Substitutions in a nanobody designed against Bacillus ArsD

Target, the arsenical resistance operon transcriptional repressor ArsD: MKKLEVFDPAMCCPTGVCGPSVDPELTRIASALFLIEGKGFTVKRYNLASEPDVFIDNAKISQLLNEKGPSVLPIVLFNDEVVKEAAYPANDELAEWFEMDSSELSIKKSTNKLL

Starting nanobody (VHH): QVQLVESGGGSVQAGGSLRLSCAASGYTSSINTMAWFRQAPGKGDERVAVILLRYGLTNYADSVKGRFTISQDNAKNTVYLQMNSLKPEDTALYYCASRDYGSTGGSYDNWGQGTQVTVSS

Modelled complex:
């Protein structure tokens, strides 16, 4: 079973739209994770500020935090293994891990070509 | 190996304060996490406070938030539990535990013998 877990920093805006401007990278990852979950895969996100025990009690996460400090976040686990540190995965990486086409990981608005 | 020795327990009236110490010795550089647990008579164990030693991230059980503070002195390989506004319900054996780097579970690897705290009304 394919499982993705994202351990977000304390000040993370998970949608990318929590401030006066849109953060395209946070919006991109939020959209990709939504679509992966919609395919029936397990996707979990945790925030350091609201869920500190999840970070403390995970051996790999807590060790990385102690060794490298909070700048190591975000940390991404795929099937319980660390696959990304200090960055969110690109859609091509996610597509490879979940065996999807990367075009499936973008939300697209309706176009005139559907006429 | 890591050995943990608690001190600072005793008797105090409700509303009082105590400060517990947990001194670590042996291979203390291997320690990732330290925590305080308590066990009251006839009840299960409760983790009341936890700290990631190098990062300094802490958390507390709801029953003690705002009253207890965990802290560390890395030079002495010691963690403390400052317990304020003590209640009779805080009466328990308090003991510390540590988890090493490389542990694969959420389990603690080393446990102290404990120090008794008694709060009279």
């Amino acid at each position: 079973m394919k499982k993705l877990e994202v351990f977000d920093p304390a000040m993370c805006c998970p949608t990318g739209v929590c401030g006066p401007s849109v953060d395209p990278e946070l919006t991109r990852i939020a959209s990709a994770l939504f679509l992966i979950e919609g395919k029936g895969f397990t996707v979990k996100r945790y925030n350091l500020a609201s869920e500190p025990d999840v970070f403390i009690d995970n051996a790999k996460i807590s060790q990385l935090l102690n060794e490298k400090g909070p700048s190591v976040l975000p940390i991404v686990l795929f099937n319980d293994e660390v696959v990304k540190e200090a960055a969110y995965p690109a859609n091509d990486e996610l597509a490879e891990w979940f065996e999807m086409d990367s075009s499936e990981l973008s939300i697209k608005k309706s176009t005139n070509k559907l006429l | 190996q890591v050995q943990l020795v608690e001190s600072g327990g005793g008797s105090v009236q409700a509303g009082g304060s105590l400060r517990l110490s947990c001194a670590a010795s042996g291979y203390t550089s291997s320690i990732n996490t330290m925590a305080w647990f308590r066990q009251a008579p006839g009840k299960g164990d409760e983790r009341v406070a936890v700290i990631l030693l190098r990062y300094g991230l802490t958390n507390y059980a709801d029953s003690v938030k705002g009253r207890f503070t965990i802290s560390q002195d890395n030079a002495k390989n010691t963690v403390y539990l400052q317990m304020n506004s003590l209640k009779p319900e805080d009466t328990a054996l308090y003991y510390c535990a540590s988890r090493d780097y490389g542990s694969t579970g959420g389990s603690y690897d080393n446990w102290g013998q404990g120090t008794q705290v008694t709060v009279s009304s």

The site was a mostly helical surface of ArsD. The nanobody's CDR2 loop covered target Leu48, Pro52, Ile56, Leu65 and Pro70, while CDR1 and CDR3 met a polar stretch formed by target Ser62, Gln63, Asn66 and Glu67. Binder Arg47, in the framework, formed salt bridges with target Asp53 and Asp57.

All structures and binding changes were computational predictions, not measurements. Each trial altered the baseline, meaning the best nanobody so far, and was compared with it. Numbering runs sequentially along each chain and follows no antibody scheme.

In trial 1, p.Arg54Asn/p.Asn59Val was predicted to be harmless but no real gain, and was not kept. Binder Asn54 stayed on target Asn66 and added a hydrogen bond to its backbone. Binder Val59 gave up the hydrogen bond to target Asp53 for nonpolar contact with Ile56, so gains and losses may have cancelled.

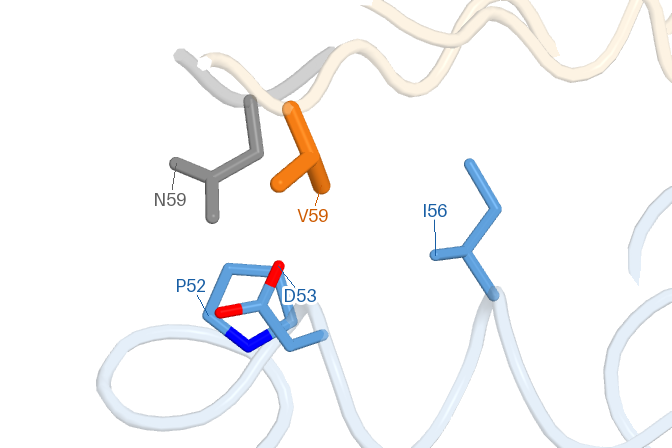
The p.Asn59Val substitution, with the old side chain in gray, the new one in orange, and target Pro52, Asp53 and Ile56 in blue. Each close-up shows one of several predicted models, with close polar atoms joined by dashes; the text follows the consensus of the predictions, so the two can differ.

In trial 2, p.Arg54Lys/p.Thr104Gly was predicted to impair binding severely. Binder Arg54 had rested against target Asn66, and binder Thr104 had only grazed target Ala59. The variant could not be placed reliably on ArsD, so its contacts offered no explanation.

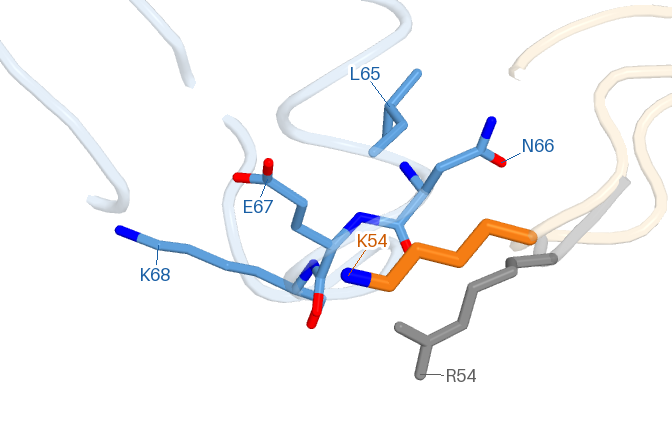
The p.Arg54Lys substitution, superimposed on the earlier design's pose, with target Leu65, Asn66, Glu67 and Lys68.

With p.Tyr55Trp/p.Asn59Tyr in trial 3, the modelled interface deteriorated. Binder Tyr55 had lain against target Leu48, Leu65 and Pro70, whereas tryptophan met Asn66, Lys68 and Gly69, suggesting that the larger ring did not fit the hydrophobic patch. Binder Tyr59 reached target Leu48 and Ile56 but lacked the hydrogen bond to Asp53.

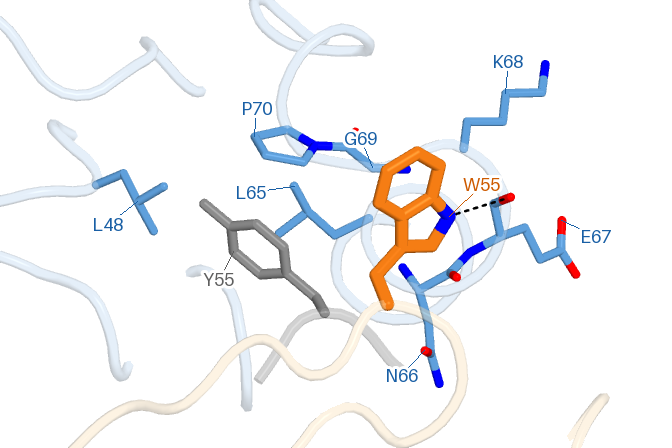
The p.Tyr55Trp substitution, with target Leu48 and Leu65 through Pro70.

Trial 4, p.Asn32Val/p.Arg54Ser, was computed to be unfavorable. Binder Val32 touched target Ser62 but could not reproduce the side-chain hydrogen bonds that asparagine had made to Ser62 and Asn66. Binder Ser54 preserved the contacts with target Asn66, which made position 32 the likelier, though unproven, cause.

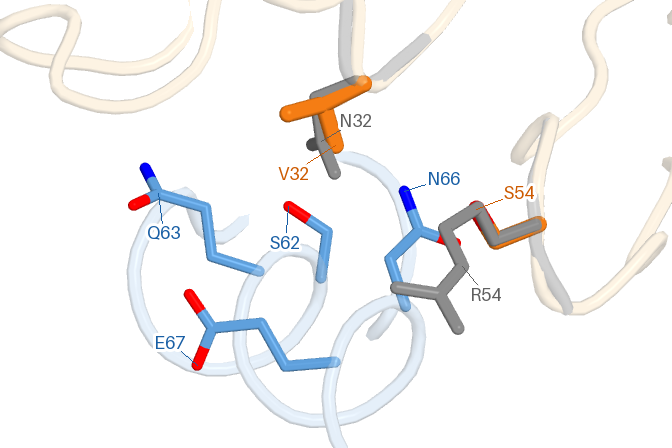
The p.Asn32Val/p.Arg54Ser pair, with target Ser62, Gln63, Asn66 and Glu67.

In trial 5, p.Asn32Tyr/p.Arg54Asn was predicted to improve binding and became the baseline. Binder Tyr32 still hydrogen-bonded to target Ser62 and now lay across Ser62, Gln63 and Asn66, while binder Asn54 kept arginine's contacts. Target Asn66 also gained hydrogen bonds with the binder's Leu53 backbone and Tyr101. Tyrosine may suit this polar helix face by combining a broad ring with a hydroxyl, although it was not tested alone.

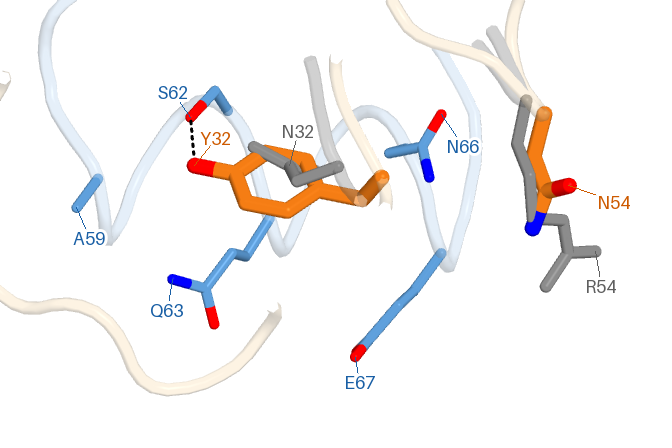
The p.Asn32Tyr/p.Arg54Asn pair, with target Ala59, Ser62, Gln63, Asn66 and Glu67.

Trial 6 introduced p.Val50Leu/p.Tyr55Val, and the modelled interface deteriorated sharply. Binder Leu50 met target Ile56 as valine had, but binder Val55 did not reach target Leu65 or Pro70. Nearby, binder Leu57 came away from target Leu48 and Ile56. A short side chain in place of the ring plausibly left the hydrophobic patch poorly covered.

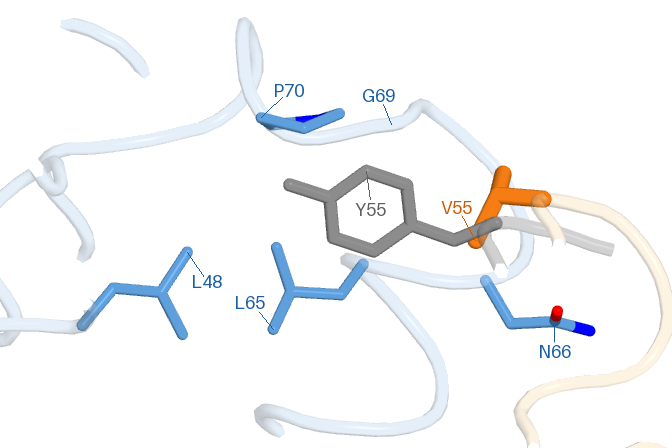
The p.Tyr55Val substitution, with target Leu48, Leu65, Asn66, Gly69 and Pro70.

In trial 7, p.Arg99Leu/p.Tyr101His was predicted to destabilize the complex greatly. Binder Arg99 had hydrogen-bonded to the backbone of target Ile56, which a leucine side chain cannot do, and Leu99 found no lasting contact. Binder position 101 switched its hydrogen bond from target Asn66 to Glu67, and the binder's Leu53 backbone also released Asn66. Either substitution could have been responsible.

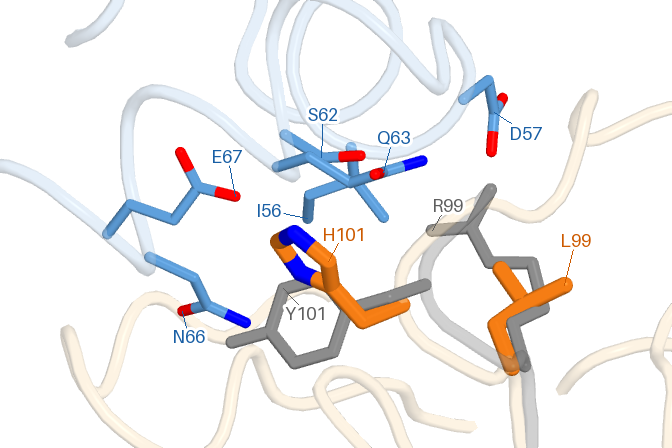
The p.Arg99Leu/p.Tyr101His pair, with target Ile56, Asp57, Ser62, Gln63, Asn66 and Glu67.

Trial 8, p.Tyr55Phe/p.Asn59Val, was computed to be favorable, and both substitutions were carried forward. Binder Phe55 retained target Leu65 and Pro70 and added Leu48 and Gly69. Binder Val59 sat against target Pro52, Asp53 and Ile56. Wider nonpolar contact apparently outweighed the loss of target Asp53's hydrogen bond to binder Asn59 and its salt bridge to binder Arg47. Val59 had brought no net gain in trial 1, so its value may depend on its neighbours.

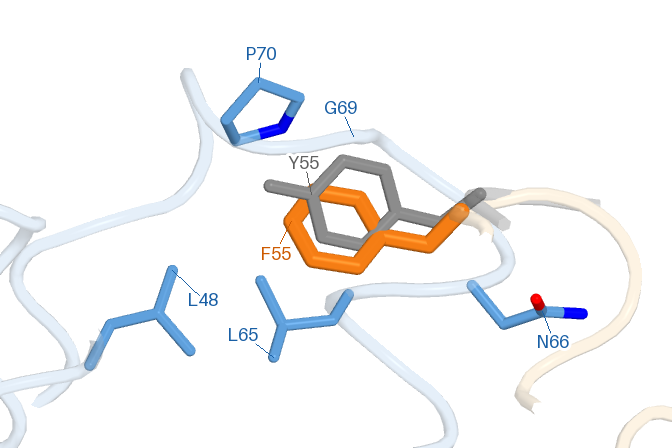
The p.Tyr55Phe substitution, with target Leu48, Leu65, Asn66, Gly69 and Pro70.

In trial 9, p.Tyr101Gln/p.Gly102Asn was predicted to be harmful. Binder Tyr101 had covered target Gln63 and Glu67 and hydrogen-bonded to Asn66, whereas glutamine offered only a backbone hydrogen bond to Gln63. Binder Asn102 lost the backbone bond that glycine had made to target Gln63, perhaps because this loop relies on glycine's flexibility.

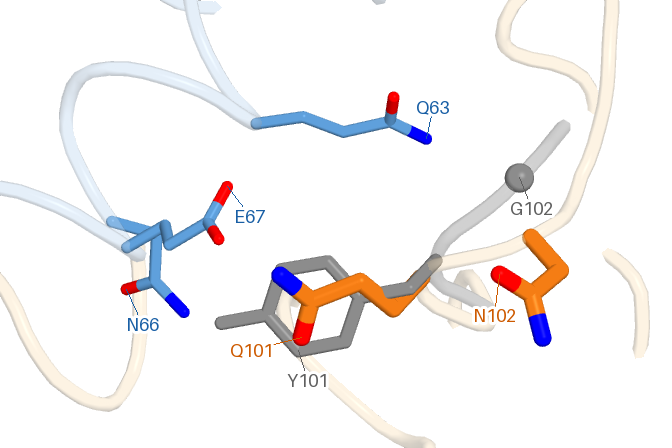
The p.Tyr101Gln/p.Gly102Asn pair, with target Gln63, Asn66 and Glu67.

With p.Val50Trp/p.Leu53His in trial 10, the modelled interface deteriorated greatly. Both new residues kept their predecessors' contacts, but binder Leu52 shifted from target Ile56 and Ser62 to Leu65, and binder Phe55 lost target Leu48. The bulky tryptophan may have displaced its neighbours, a cost that the restored salt bridge between binder Arg47 and target Asp53 did not offset.

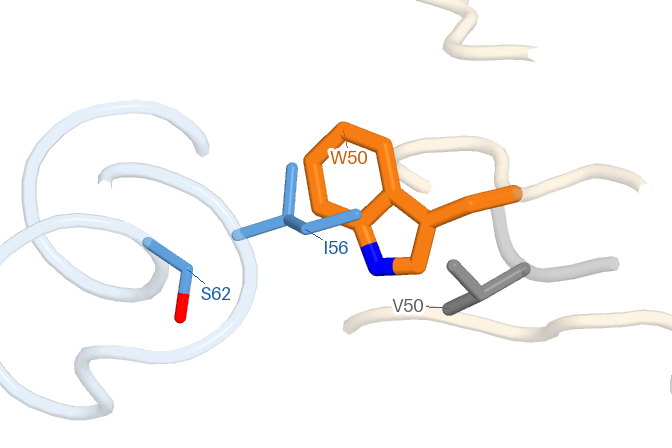
The p.Val50Trp substitution, with target Ile56 and Ser62.

Trial 11, p.Tyr32Ala/p.Gly106Arg, was computed to be highly unfavorable. Binder Ala32 made only a backbone hydrogen bond to target Asn66, forfeiting tyrosine's contacts along the helix, and binder Leu53 and Tyr101 lost their hydrogen bonds to Asn66. Binder Arg106 had no persistent target partner. The missing ring was the more visible explanation, though a cost from replacing glycine could not be excluded.

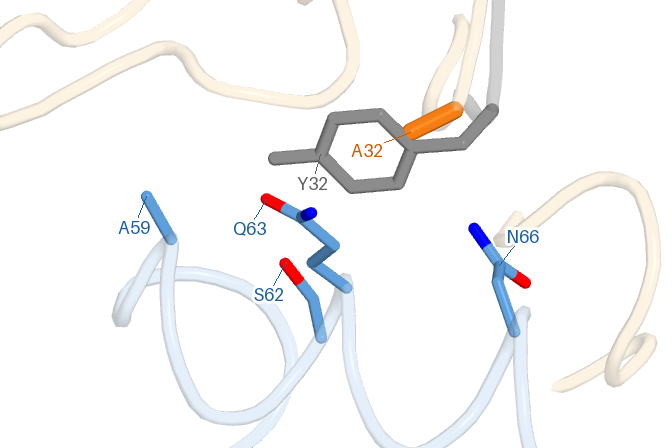
The p.Tyr32Ala substitution, with target Ala59, Ser62, Gln63 and Asn66.

In trial 12, p.Tyr32Ile/p.Leu57Tyr was predicted to impair binding substantially. Binder Ile32 touched target Gln63 but lost Ser62, suggesting that hydrophobic bulk alone could not replace tyrosine. Binder Tyr57 met the same target residues as leucine had (Leu48, Pro52 and Ile56), but may have crowded binder Phe55, which lost Leu48.

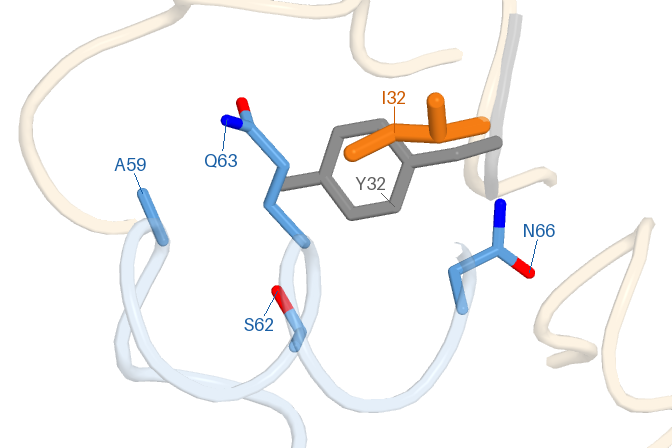
The p.Tyr32Ile substitution, with target Ala59, Ser62, Gln63 and Asn66.

Trial 13 introduced p.Leu53Gln/p.Asn54Tyr, which was predicted to destabilize the complex. Binder position 53 lost its backbone hydrogen bond to target Asn66, and binder Tyr54 lacked asparagine's bond to the Asn66 backbone. Binder Tyr32 also stopped hydrogen-bonding to target Ser62, consistent with a loosened polar network.

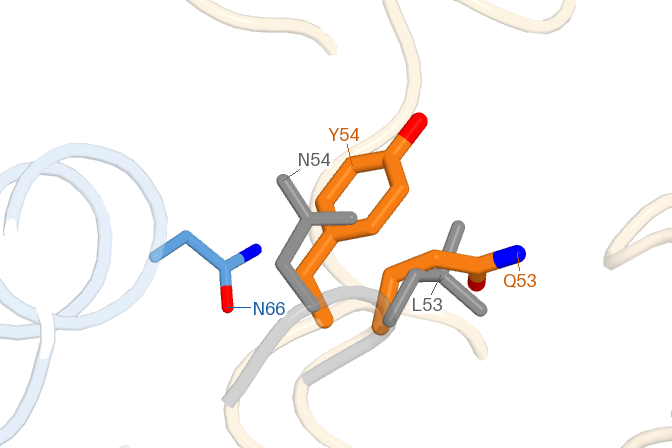
The p.Leu53Gln/p.Asn54Tyr pair, with target Asn66.

In trial 14, p.Tyr32Ala/p.Val59Asn was predicted to be very harmful. Target Asp53 regained its hydrogen bond to binder Asn59 and its salt bridge to binder Arg47. However, position 59 no longer touched target Ile56, and alanine again removed the ring that had covered target Ser62, Gln63 and Asn66. The recovered polar contacts evidently did not compensate.

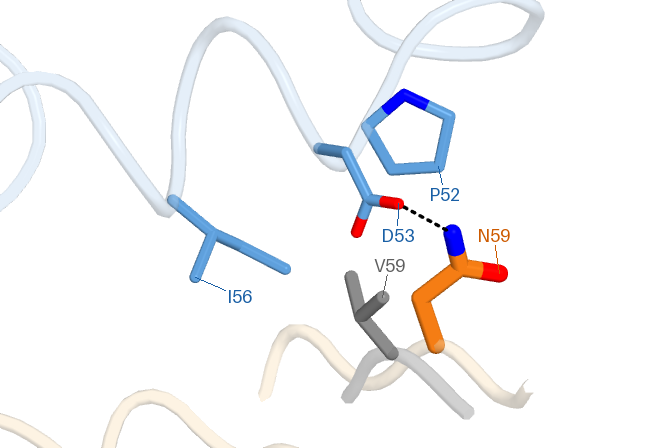
The p.Val59Asn substitution, with target Pro52, Asp53 and Ile56.

With p.Thr33Ser/p.Gly105Asn in trial 15, the modelled interface improved, and the variant became the baseline. Binder position 33 had no stable contact with ArsD before or after, binder Asn105 merely brushed target Ala59, and binder Leu57 lost target Pro52. These contacts did not explain the gain, although an indirect effect on loop shape was possible.

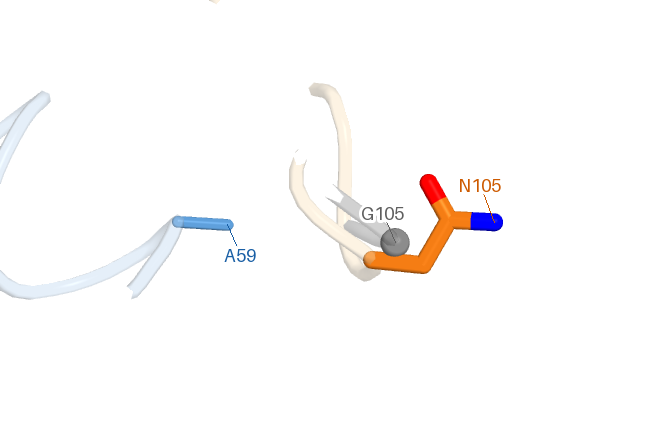
The p.Gly105Asn substitution, with target Ala59.

Trial 16, p.Leu53Asn/p.Ser103His, left predicted binding essentially unchanged and was not adopted. Binder positions 53 and 103 kept their hydrogen bonds to target Asn66 and Gln63, respectively. These came from the backbone, which may explain why the new side chains were tolerated. Binder Thr104 gained contact with target Lys60, while binder Tyr32 and Asn54 lost hydrogen bonds to target Ser62 and the Asn66 backbone.

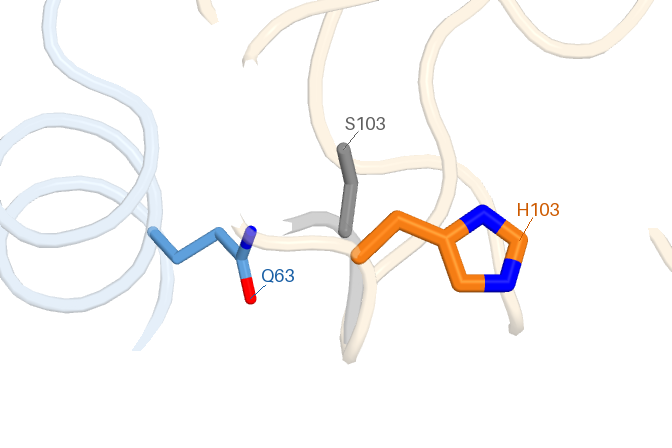
The p.Ser103His substitution, with target Gln63.

In trial 17, p.Asn54Gln/p.Val59Asn was computed to be strongly unfavorable. Binder Gln54 still hydrogen-bonded to target Asn66, but the bonds involving either backbone disappeared, and binder Leu53 and Tyr32 also lost contacts with Asn66. Glutamine's extra methylene may have upset this close fit. Binder Asn59 again exchanged contact with target Ile56 for a hydrogen bond to Asp53, and may have shared the cost.

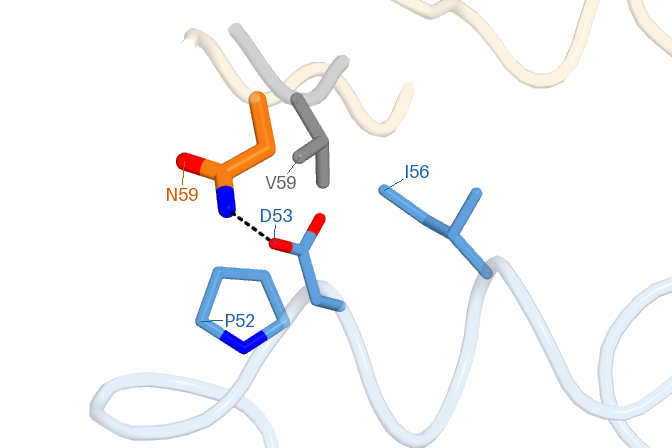
The p.Val59Asn substitution, with target Pro52, Asp53 and Ile56.

The best design came from trial 15 and was predicted to bind far better than the starting nanobody. It carried p.Asn32Tyr/p.Thr33Ser/p.Arg54Asn/p.Tyr55Phe/p.Asn59Val/p.Gly105Asn, and its interface was modelled with confidence.

Final nanobody: QVQLVESGGGSVQAGGSLRLSCAASGYTSSIYSMAWFRQAPGKGDERVAVILLNFGLTVYADSVKGRFTISQDNAKNTVYLQMNSLKPEDTALYYCASRDYGSTNGSYDNWGQGTQVTVSS

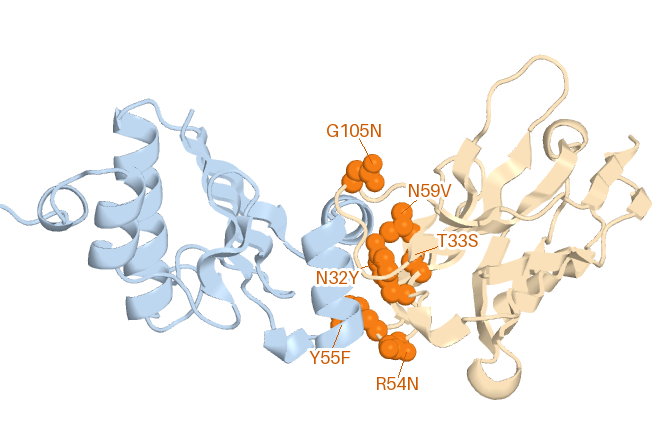
The final complex, with the target in pale blue, the binder in pale orange, and side chains that differ from the start as orange spheres.

Overall, the predictions favored a binder that covered the hydrophobic patch of ArsD while surrounding target Asn66 with hydrogen bonds. Because substitutions came in pairs, preferences at single positions remained inferences. On the nonpolar side, the favored binder residues were Phe55 against target Leu48, Leu65 and Pro70, and the aliphatic Val50, Leu52, Leu57 and Val59 around target Ile56. On the polar side, they were tyrosines at 32 and 101, for ring contact and hydrogen bonding along target Ser62, Gln63 and Asn66, a short amide at 54, and arginine at 99 to reach the target Ile56 backbone. The binder's own backbone held target Asn66 from positions 32 and 53 to 55, and Gln63 from 102 and 103.

The predictions disfavored variants with alanine or branched aliphatic residues at binder position 32, large aromatics at 50, 57 or 59, valine or tryptophan at 55, or lysine, serine, tyrosine or glutamine at 54, as well as those replacing Arg99, Tyr101 or Gly102. Polar bonds to target Asp53 appeared dispensable, and not worth regaining at the expense of contacts around target Ile56 and Asn66.